Q: The target is the DUF2188 domain-containing protein from Cupriavidus.

Target sequence: MPNVHVVPSGGKWKVEVERGTQDTPTYDSEDAAIVAATALARKLQGELLVHGADGAIRIRNSFGNDARDVRR

Starting nanobody, numbered sequentially along the chain: QVQLQESGGGLVQSGGSLRLSCAASRNISDFDLMGWYRQAPGNQRELVASINPGDFTLYVDSVKGRFTISRDIAENTVYLQMNSLNPEDTAVYYCKGGRFVRGVWVSYWGKGTQVTVSS

Structure prediction before any mutation:
């Protein structure tokens, strides 16, 4: 299951894909990074994990066969 | 030029509910993200919940199961239903809309609405 991370880094936010080898994008705002990371996690049917400055996960959302994302 | 106007804030007892509304001056389906942020005194403004054009929703863990973000495209309005409120939810709540314009993130904020939860 490929996970996509939003990680704060030096006043910016990085979008990192687990097991990816490509350069990671950076964004000037958290919500821009969240939008980009959400699109990737949906495409890859993985989890979105948004990190806080202290390293704790503030948002965790699964896009695979997660029943919490299914409405009707 | 985009204007966002929040309403629905106020004083409520612990355990109570409020519904916030955010009326937009342009079609809300034009945004890549619409969301609610909050700022308590002495803290940074933080994301609470967001919704994108496909009605995909995200919540911070502290509000999951208690808050619901939704939208009504015909009314150009985004809602935040807040249930099981506790004093730690006390903050000014801001509506935000954001989108990429030619690869650049552009965002718009409302003026905020106060939510106060008493014990």
């Amino acid at each position: 299951m490929p996970n996509v991370h939003v990680v704060p880094s030096g006043g910016k936010w990085k979008v990192e894909v687990e097991r990816g080898t490509q350069d990671t994008p950076t964004y000037d705002s958290e919500d821009a990074a969240i939008v980009a990371a959400t699109a990737l996690a949906r495409k890859l049917q993985g989890e979105l994990l948004v990190h806080g400055a202290d390293g704790a996960i503030r948002i965790r959302n699964s896009f695979g066969n997660d029943a919490r994302d299914v409405r009707r | 030029q985009v204007q966002l106007q929040e309403s629905g804030g106020g004083l409520v007892q612990s355990g109570g509910s409020l519904r916030l509304s955010c009326a937009a001056s342009r079609n809300i389906s034009d945004f890549d993200l619409m969301g609610w942020y909050r700022q308590a005194p002495g803290n940074q403004r933080e994301l609470v919940a967001s919704i994108n054009p496909g009605d995909f929703t995200l919540y911070v863990d502290s509000v999951k199961g208690r808050f619901t973000i939704s939208r009504d495209i015909a009314e150009n309005t985004v809602y935040l239903q807040m249930n099981s409120l506790n004093p730690e939810d006390t903050a000014v709540y801001y509506c935000k809309g954001g989108r990429f314009v030619r690869g650049v993130w552009v965002s718009y904020w409302g003026k905020g609405t106060q939510v106060t939860v008493s014990s």

Binding effects here, structures and outcomes alike, are computed predictions and not experimental measurements. What does Leu58→Tyr in the binder's CDR2 do?

A: It comes out behind in the prediction. Leu58 rests against the target's Leu48 and Asn61, whereas the tyrosine variant cannot be placed reliably on the target. A rigid ring with a hydroxyl may fit poorly where a branched aliphatic side chain sits. The starting sequence remains the working design.

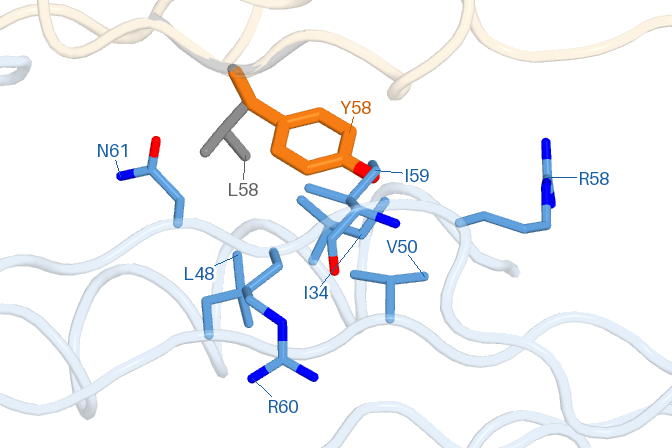
Leu58→Tyr overlaid on the earlier pose near target Leu48, Ile59 and Asn61, with the old side chain gray, the new one orange and target residues blue. These views use one predicted model apiece and draw its polar contacts as dashes; a bond that most other predictions lack is treated as absent in the text.

Q: What about Leu33→Arg in CDR1?

A: This also falls behind, and Leu33 stays. The leucine lies against Asp31 and Val35 on a target helix. Arginine could in principle pair with the aspartate, but no dependable complex emerges. Its long, charged side chain may be a poor cover for the nonpolar valine.

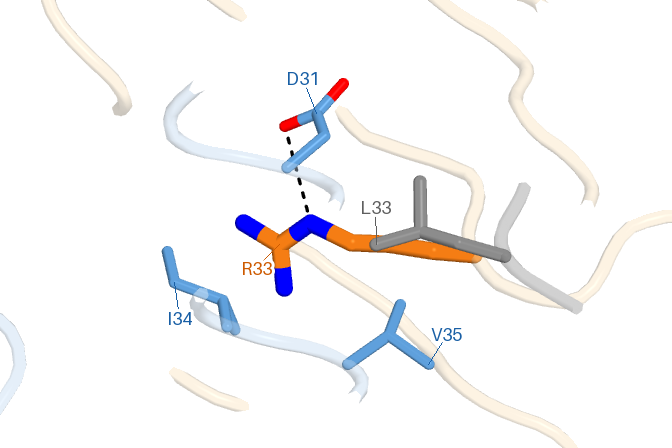
Leu33→Arg beside target Asp31, Ile34 and Val35.

Q: How does Tyr59→Met in CDR2 fare together with Phe100→Val in CDR3?

A: The pair comes out behind and is dropped. The binder's Tyr59 only grazes target Ile59, while Phe100 covers target Tyr27, Ala32 and Val35. The variant has no trustworthy binding position. Losing the broad phenyl ring is a plausible cause, though the two substitutions are not separated.

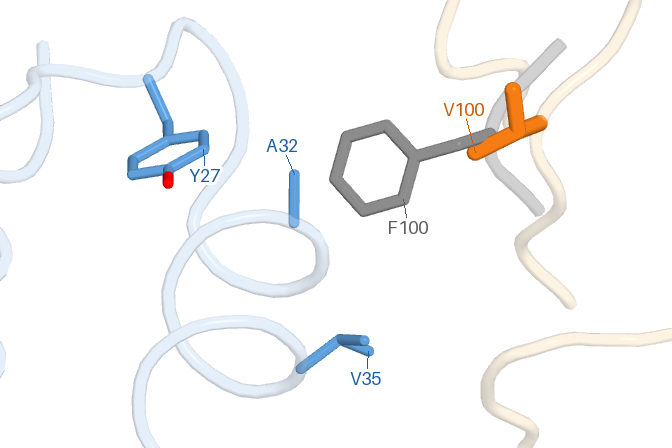
Phe100→Val with target Tyr27, Ala32 and Val35.

Q: And Tyr59→Arg on its own?

A: The prediction comes out level, so the working design keeps tyrosine. Arginine merely brushes the target's Arg58 and Ile59, much as tyrosine brushes Ile59. Tolerance of such different chemistry suggests that this side chain contributes little to the interface.

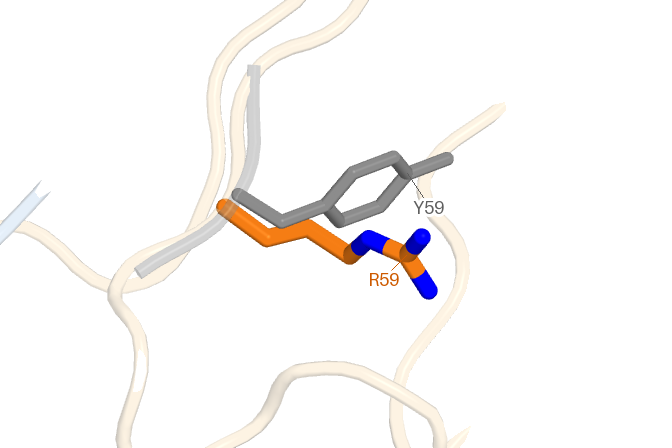
Tyr59→Arg, with no target residue near enough to be drawn.

Q: What happens with Asn52→Leu and Leu58→Arg, both in CDR2?

A: Together they come out about even, and neither is kept. Asn52 hardly reaches target Thr38, whereas leucine meets both Val35 and Thr38. The new arginine trades target Leu48 and Asn61 for Ile34, Ile59 and a salt bridge with Asp31.

Nearby, the binder's Pro53 gains a backbone hydrogen bond to target Arg42, and Phe56 shifts from Arg42 to target Asn61. In the framework, Val60 loses target Ile59, and Lys64 loses its hydrogen bond to the backbone of target Arg60. Gains and losses may cancel.

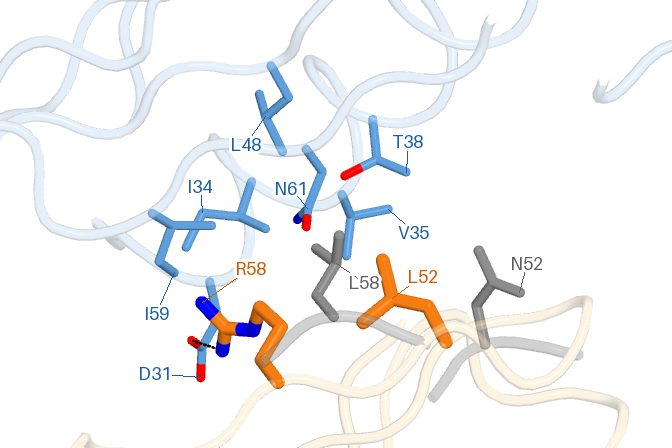
Leu58→Arg and Asn52→Leu among target Asp31, Ile34, Val35, Thr38, Leu48, Ile59 and Asn61.

Q: What does Trp105→Lys in CDR3 do?

A: It lands behind the working design and is discarded. Tryptophan spreads over the target's Asp31, Ala32 and Val35, and with lysine the model settles on no convincing arrangement. A positive charge near the aspartate apparently cannot replace that wide ring surface.

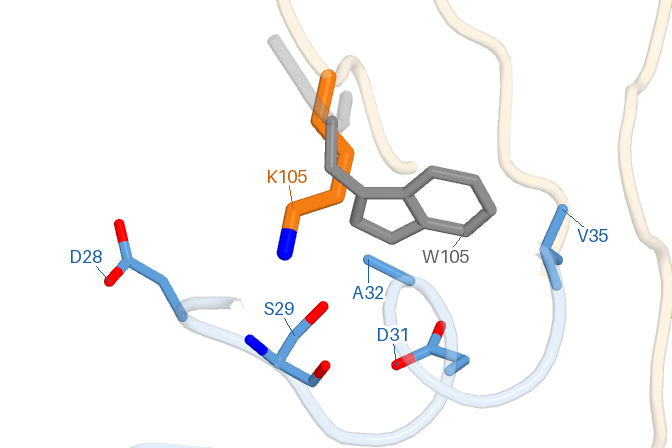
Trp105→Lys overlaid on the earlier pose near target Ser29, Asp31, Ala32 and Val35.

Q: How about Asn52→Pro?

A: This comes out ahead in the prediction, and Pro52 enters the working design. Proline sits against target Thr38, which asparagine only skims. The binder's Pro53 now meets target Val35, and Asp55 forms a salt bridge with target Arg72. Proline offers a nonpolar ring and restricts the backbone, so it may hold the loop in a shape that suits the helix.

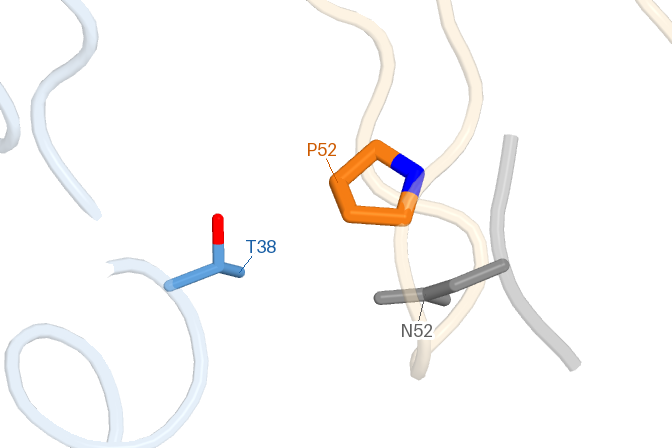
Asn52→Pro next to target Thr38.

Q: What comes of Phe56→Leu in CDR2?

A: It finishes level, so Phe56 stays. Phenylalanine contacts the target's Arg42 and Phe63, and leucine retains only Phe63. The binder's Pro53 gains a backbone hydrogen bond to Arg42, while Asp55 loses its salt bridge. An aromatic ring seems dispensable here.

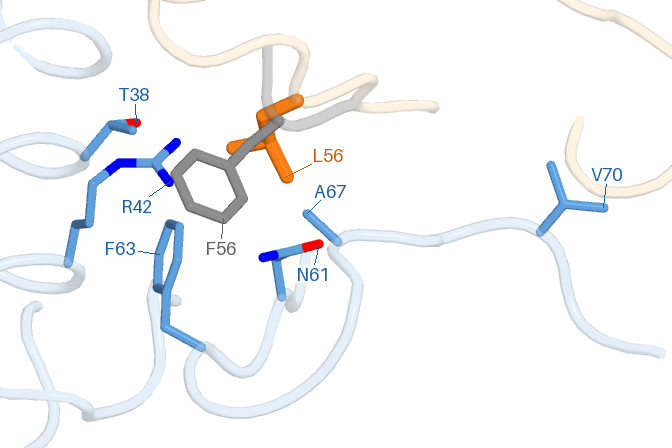
Phe56→Leu near target Thr38, Arg42, Asn61 and Phe63.

Q: And Phe56→Ile?

A: Isoleucine comes out ahead and joins Pro52 in the working design. It keeps target Phe63 and exchanges Arg42 for Thr38. Because isoleucine branches closer to the backbone than leucine, it may fit better against the threonine. The salt bridge between binder Asp55 and target Arg72 disappears again, so it looks unnecessary.

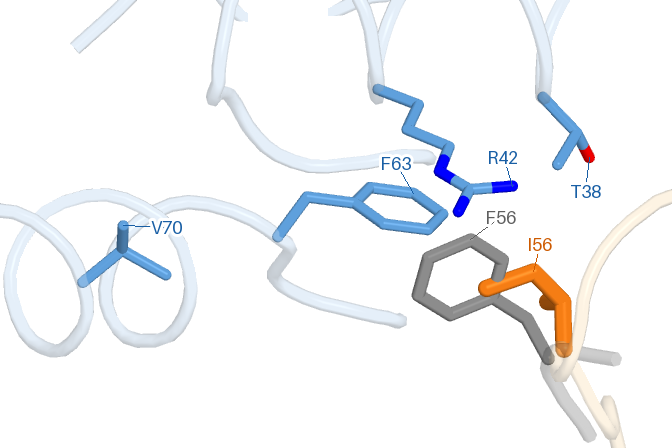
Phe56→Ile with target Thr38, Arg42, Phe63 and Val70.

Q: What is the effect of Trp105→Ile?

A: The variant trails in the prediction, and tryptophan is retained. In the working design, Trp105 hydrogen-bonds to target Ser29 and lies across Ser29, Asp31, Ala32 and Val35. Isoleucine reaches only Asp31 and Ala32. Its neighbors lose contacts too: Leu33 with target Val35, and Phe100 with target Tyr27 and Ala32. The large ring may support this whole cluster.

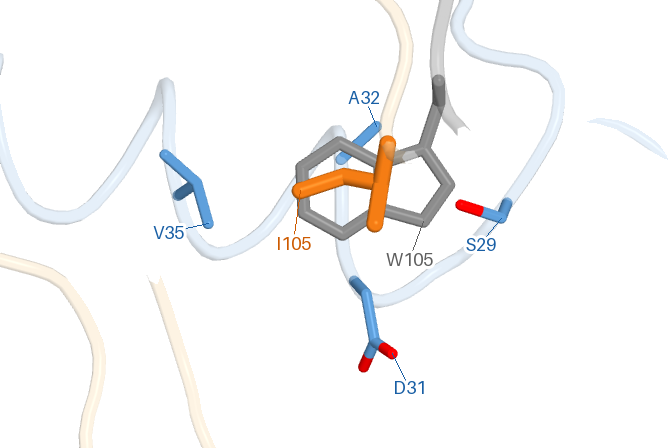
Trp105→Ile beside target Ser29, Asp31, Ala32 and Val35.

Q: How do Leu33→Phe and Phe100→Tyr fare together?

A: They come out about even with the working design and are not carried forward. Phe33 preserves leucine's contacts with target Asp31 and Val35, but Tyr100 gives up Ala32 and only skims Tyr27. The binder's Trp105 and Ser107 gain hydrogen bonds to target Asp31 as framework Tyr37 loses its own. Trp105 also loses close contact with Ser29 and Val35, while Val60 picks up target Arg58. The interface seems to rearrange without a net gain.

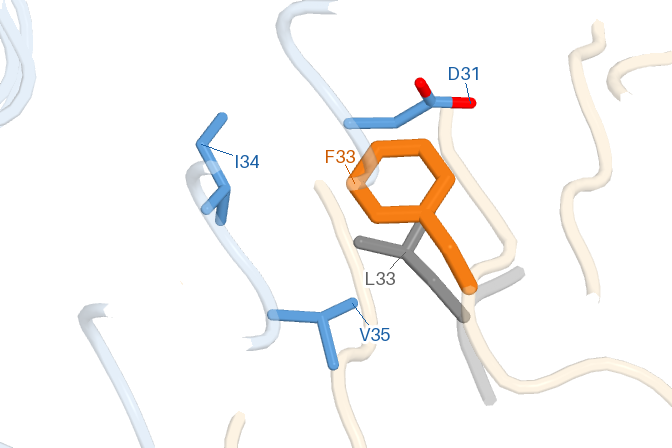
Leu33→Phe with target Asp31, Ile34 and Val35.

Q: What about Lys96→Glu in CDR3?

A: It comes out far behind in the prediction, so Lys96 stays. Lysine lies against target Asp31 and forms a salt bridge with it, whereas the glutamate variant has no reliably modelled position. Reversing the charge removes an attraction and probably adds repulsion, at a residue that several binder side chains surround.

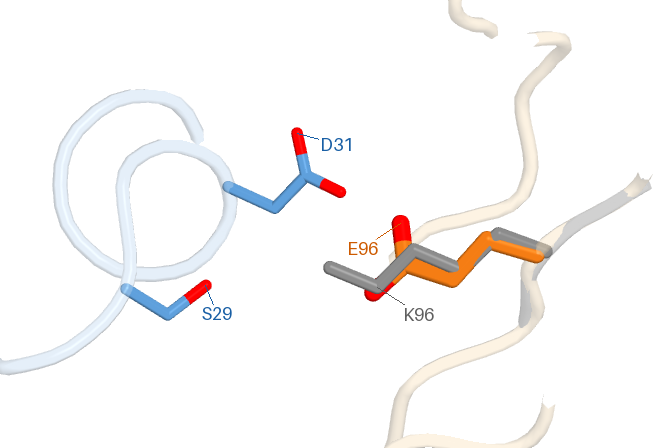
Lys96→Glu overlaid on the earlier pose near target Ser29 and Asp31.

Q: What happens with Leu33→His and Trp105→Met?

A: The result is level, leaving the working design unchanged. Histidine still meets target Asp31 and Val35. Methionine keeps Asp31 and Ala32 but loses Val35 and Ser29, hydrogen bond included. The binder's Phe100 shifts from target Tyr27 to Val35, and Tyr37 loses its hydrogen bond to Asp31. Methionine reaches the same residues as isoleucine does, so the contacts do not clearly explain why this pair holds up.

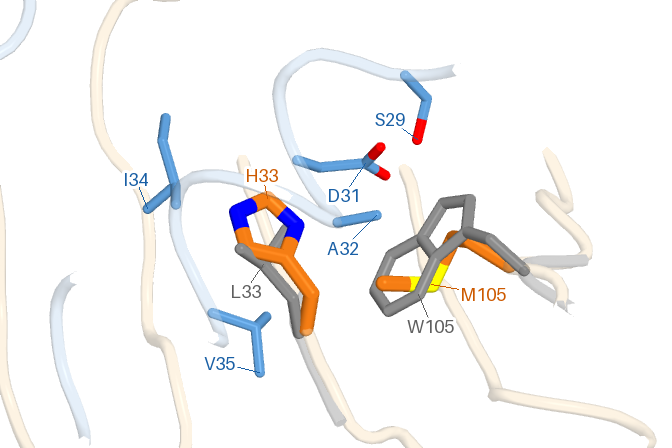
Trp105→Met and Leu33→His near target Ser29, Asp31, Ala32, Ile34 and Val35.

Q: And Leu58→Met?

A: Methionine falls far behind and is not kept. It retains leucine's contacts with target Leu48, Ile59 and Asn61 and adds Ile34 and Thr38, while the binder's Ile56 loses Thr38. The longer side chain may crowd Ile56, but the contacts hardly account for so large a drop. Touching more of the target does not guarantee a better prediction.

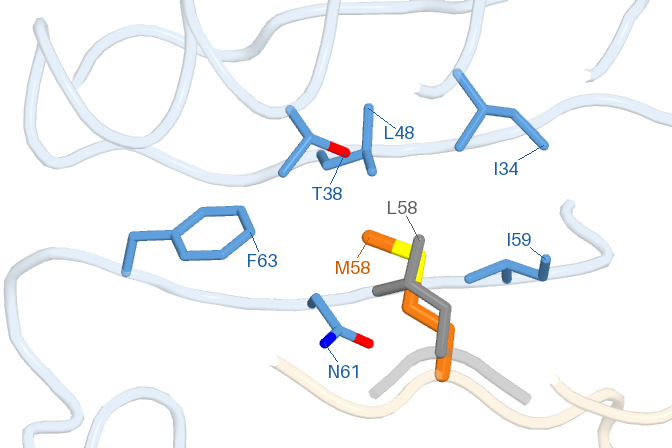
Leu58→Met among target Ile34, Thr38, Leu48, Ile59, Asn61 and Phe63.

Q: What do Ile56→Phe and Tyr59→Phe do together?

A: This step comes out behind, and both are dropped. Phe56 keeps target Phe63 and reaches Arg42 and Val70, but loses Thr38. Binder position 59 remains at the fringe. The binder's Asp32 gains contact with target Val35, and Pro53 a backbone hydrogen bond to Arg42. The result fits the earlier preference for Ile56, although Phe59 could contribute.

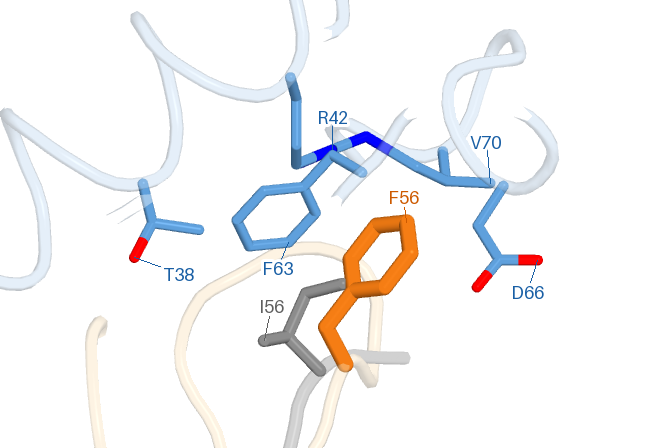
Ile56→Phe near target Thr38, Arg42, Phe63 and Val70.

Q: How about Pro53→Ile with Leu58→Ile in CDR2?

A: The prediction puts them behind, so neither is adopted. Ile53 extends proline's contact with target Val35 to Thr38 and Ala39, and the binder's Pro52 also reaches Val35. Ile58 holds target Leu48 and Asn61 but loses Ile59. Leucine's shape may matter there, though either substitution could be responsible.

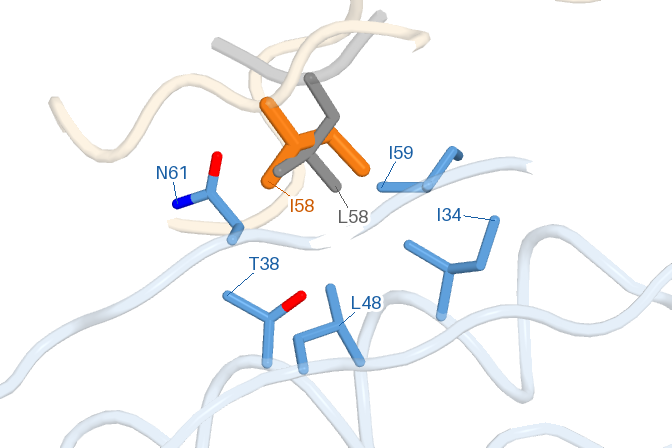
Leu58→Ile with target Ile34, Thr38, Leu48, Ile59 and Asn61.

Q: What comes of Pro52→Leu with Pro53→Arg?

A: The pair comes out ahead in the prediction, and both enter the working design. Leu52 spans target Val35 and Thr38, where Pro52 meets only Thr38. Arg53 gives up proline's contact with Val35 and has no lasting target partner, while the binder's Asp32 and Phe100 both gain Val35. Fuller coverage of the valine may help, as may a loop freed of its prolines, but neither substitution can be credited alone.

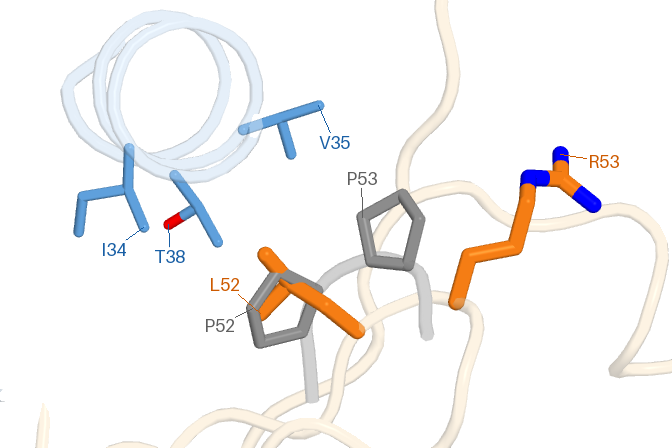
Pro52→Leu and Pro53→Arg near target Ile34, Val35 and Thr38.

Q: Which design is best overall?

A: The one carrying Asn52→Leu, Pro53→Arg and Phe56→Ile, all in CDR2. It comes out far ahead of the start in the prediction, and its modelled interface is moderately confident.

Final sequence: QVQLQESGGGLVQSGGSLRLSCAASRNISDFDLMGWYRQAPGNQRELVASILRGDITLYVDSVKGRFTISRDIAENTVYLQMNSLNPEDTAVYYCKGGRFVRGVWVSYWGKGTQVTVSS

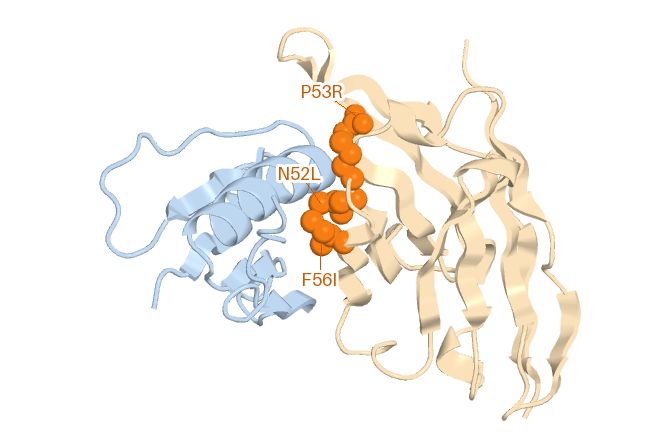
The whole final complex, with the target pale blue, the binder pale orange and side chains that differ from the start as orange spheres.

Q: What does this target want from a binder?

A: The predictions favor a positive charge at binder position 96, facing target Asp31, which framework Tyr37 also hydrogen-bonds. Around it, they favor broad coverage of target Tyr27, Ala32 and Val35 by Phe100 and Trp105. Leucine suits position 33, with phenylalanine and histidine tolerated in paired substitutions.

In CDR2 they favor nonpolar side chains of particular shapes: Leu52, alongside Arg53, over target Val35 and Thr38; Ile56 against Thr38, Arg42 and Phe63; and Leu58 against Leu48, Ile59 and Asn61. Binder position 59 seems to matter little. The framework holds the target's strand, with Glu46 and Asp61 engaging Arg58, Val60 meeting Ile59, and Lys64 bonding to the backbone of Arg60, though no step substitutes these residues.

The predictions disfavor glutamate at binder position 96, arginine at 33, lysine or isoleucine at 105, and tyrosine or especially methionine at 58.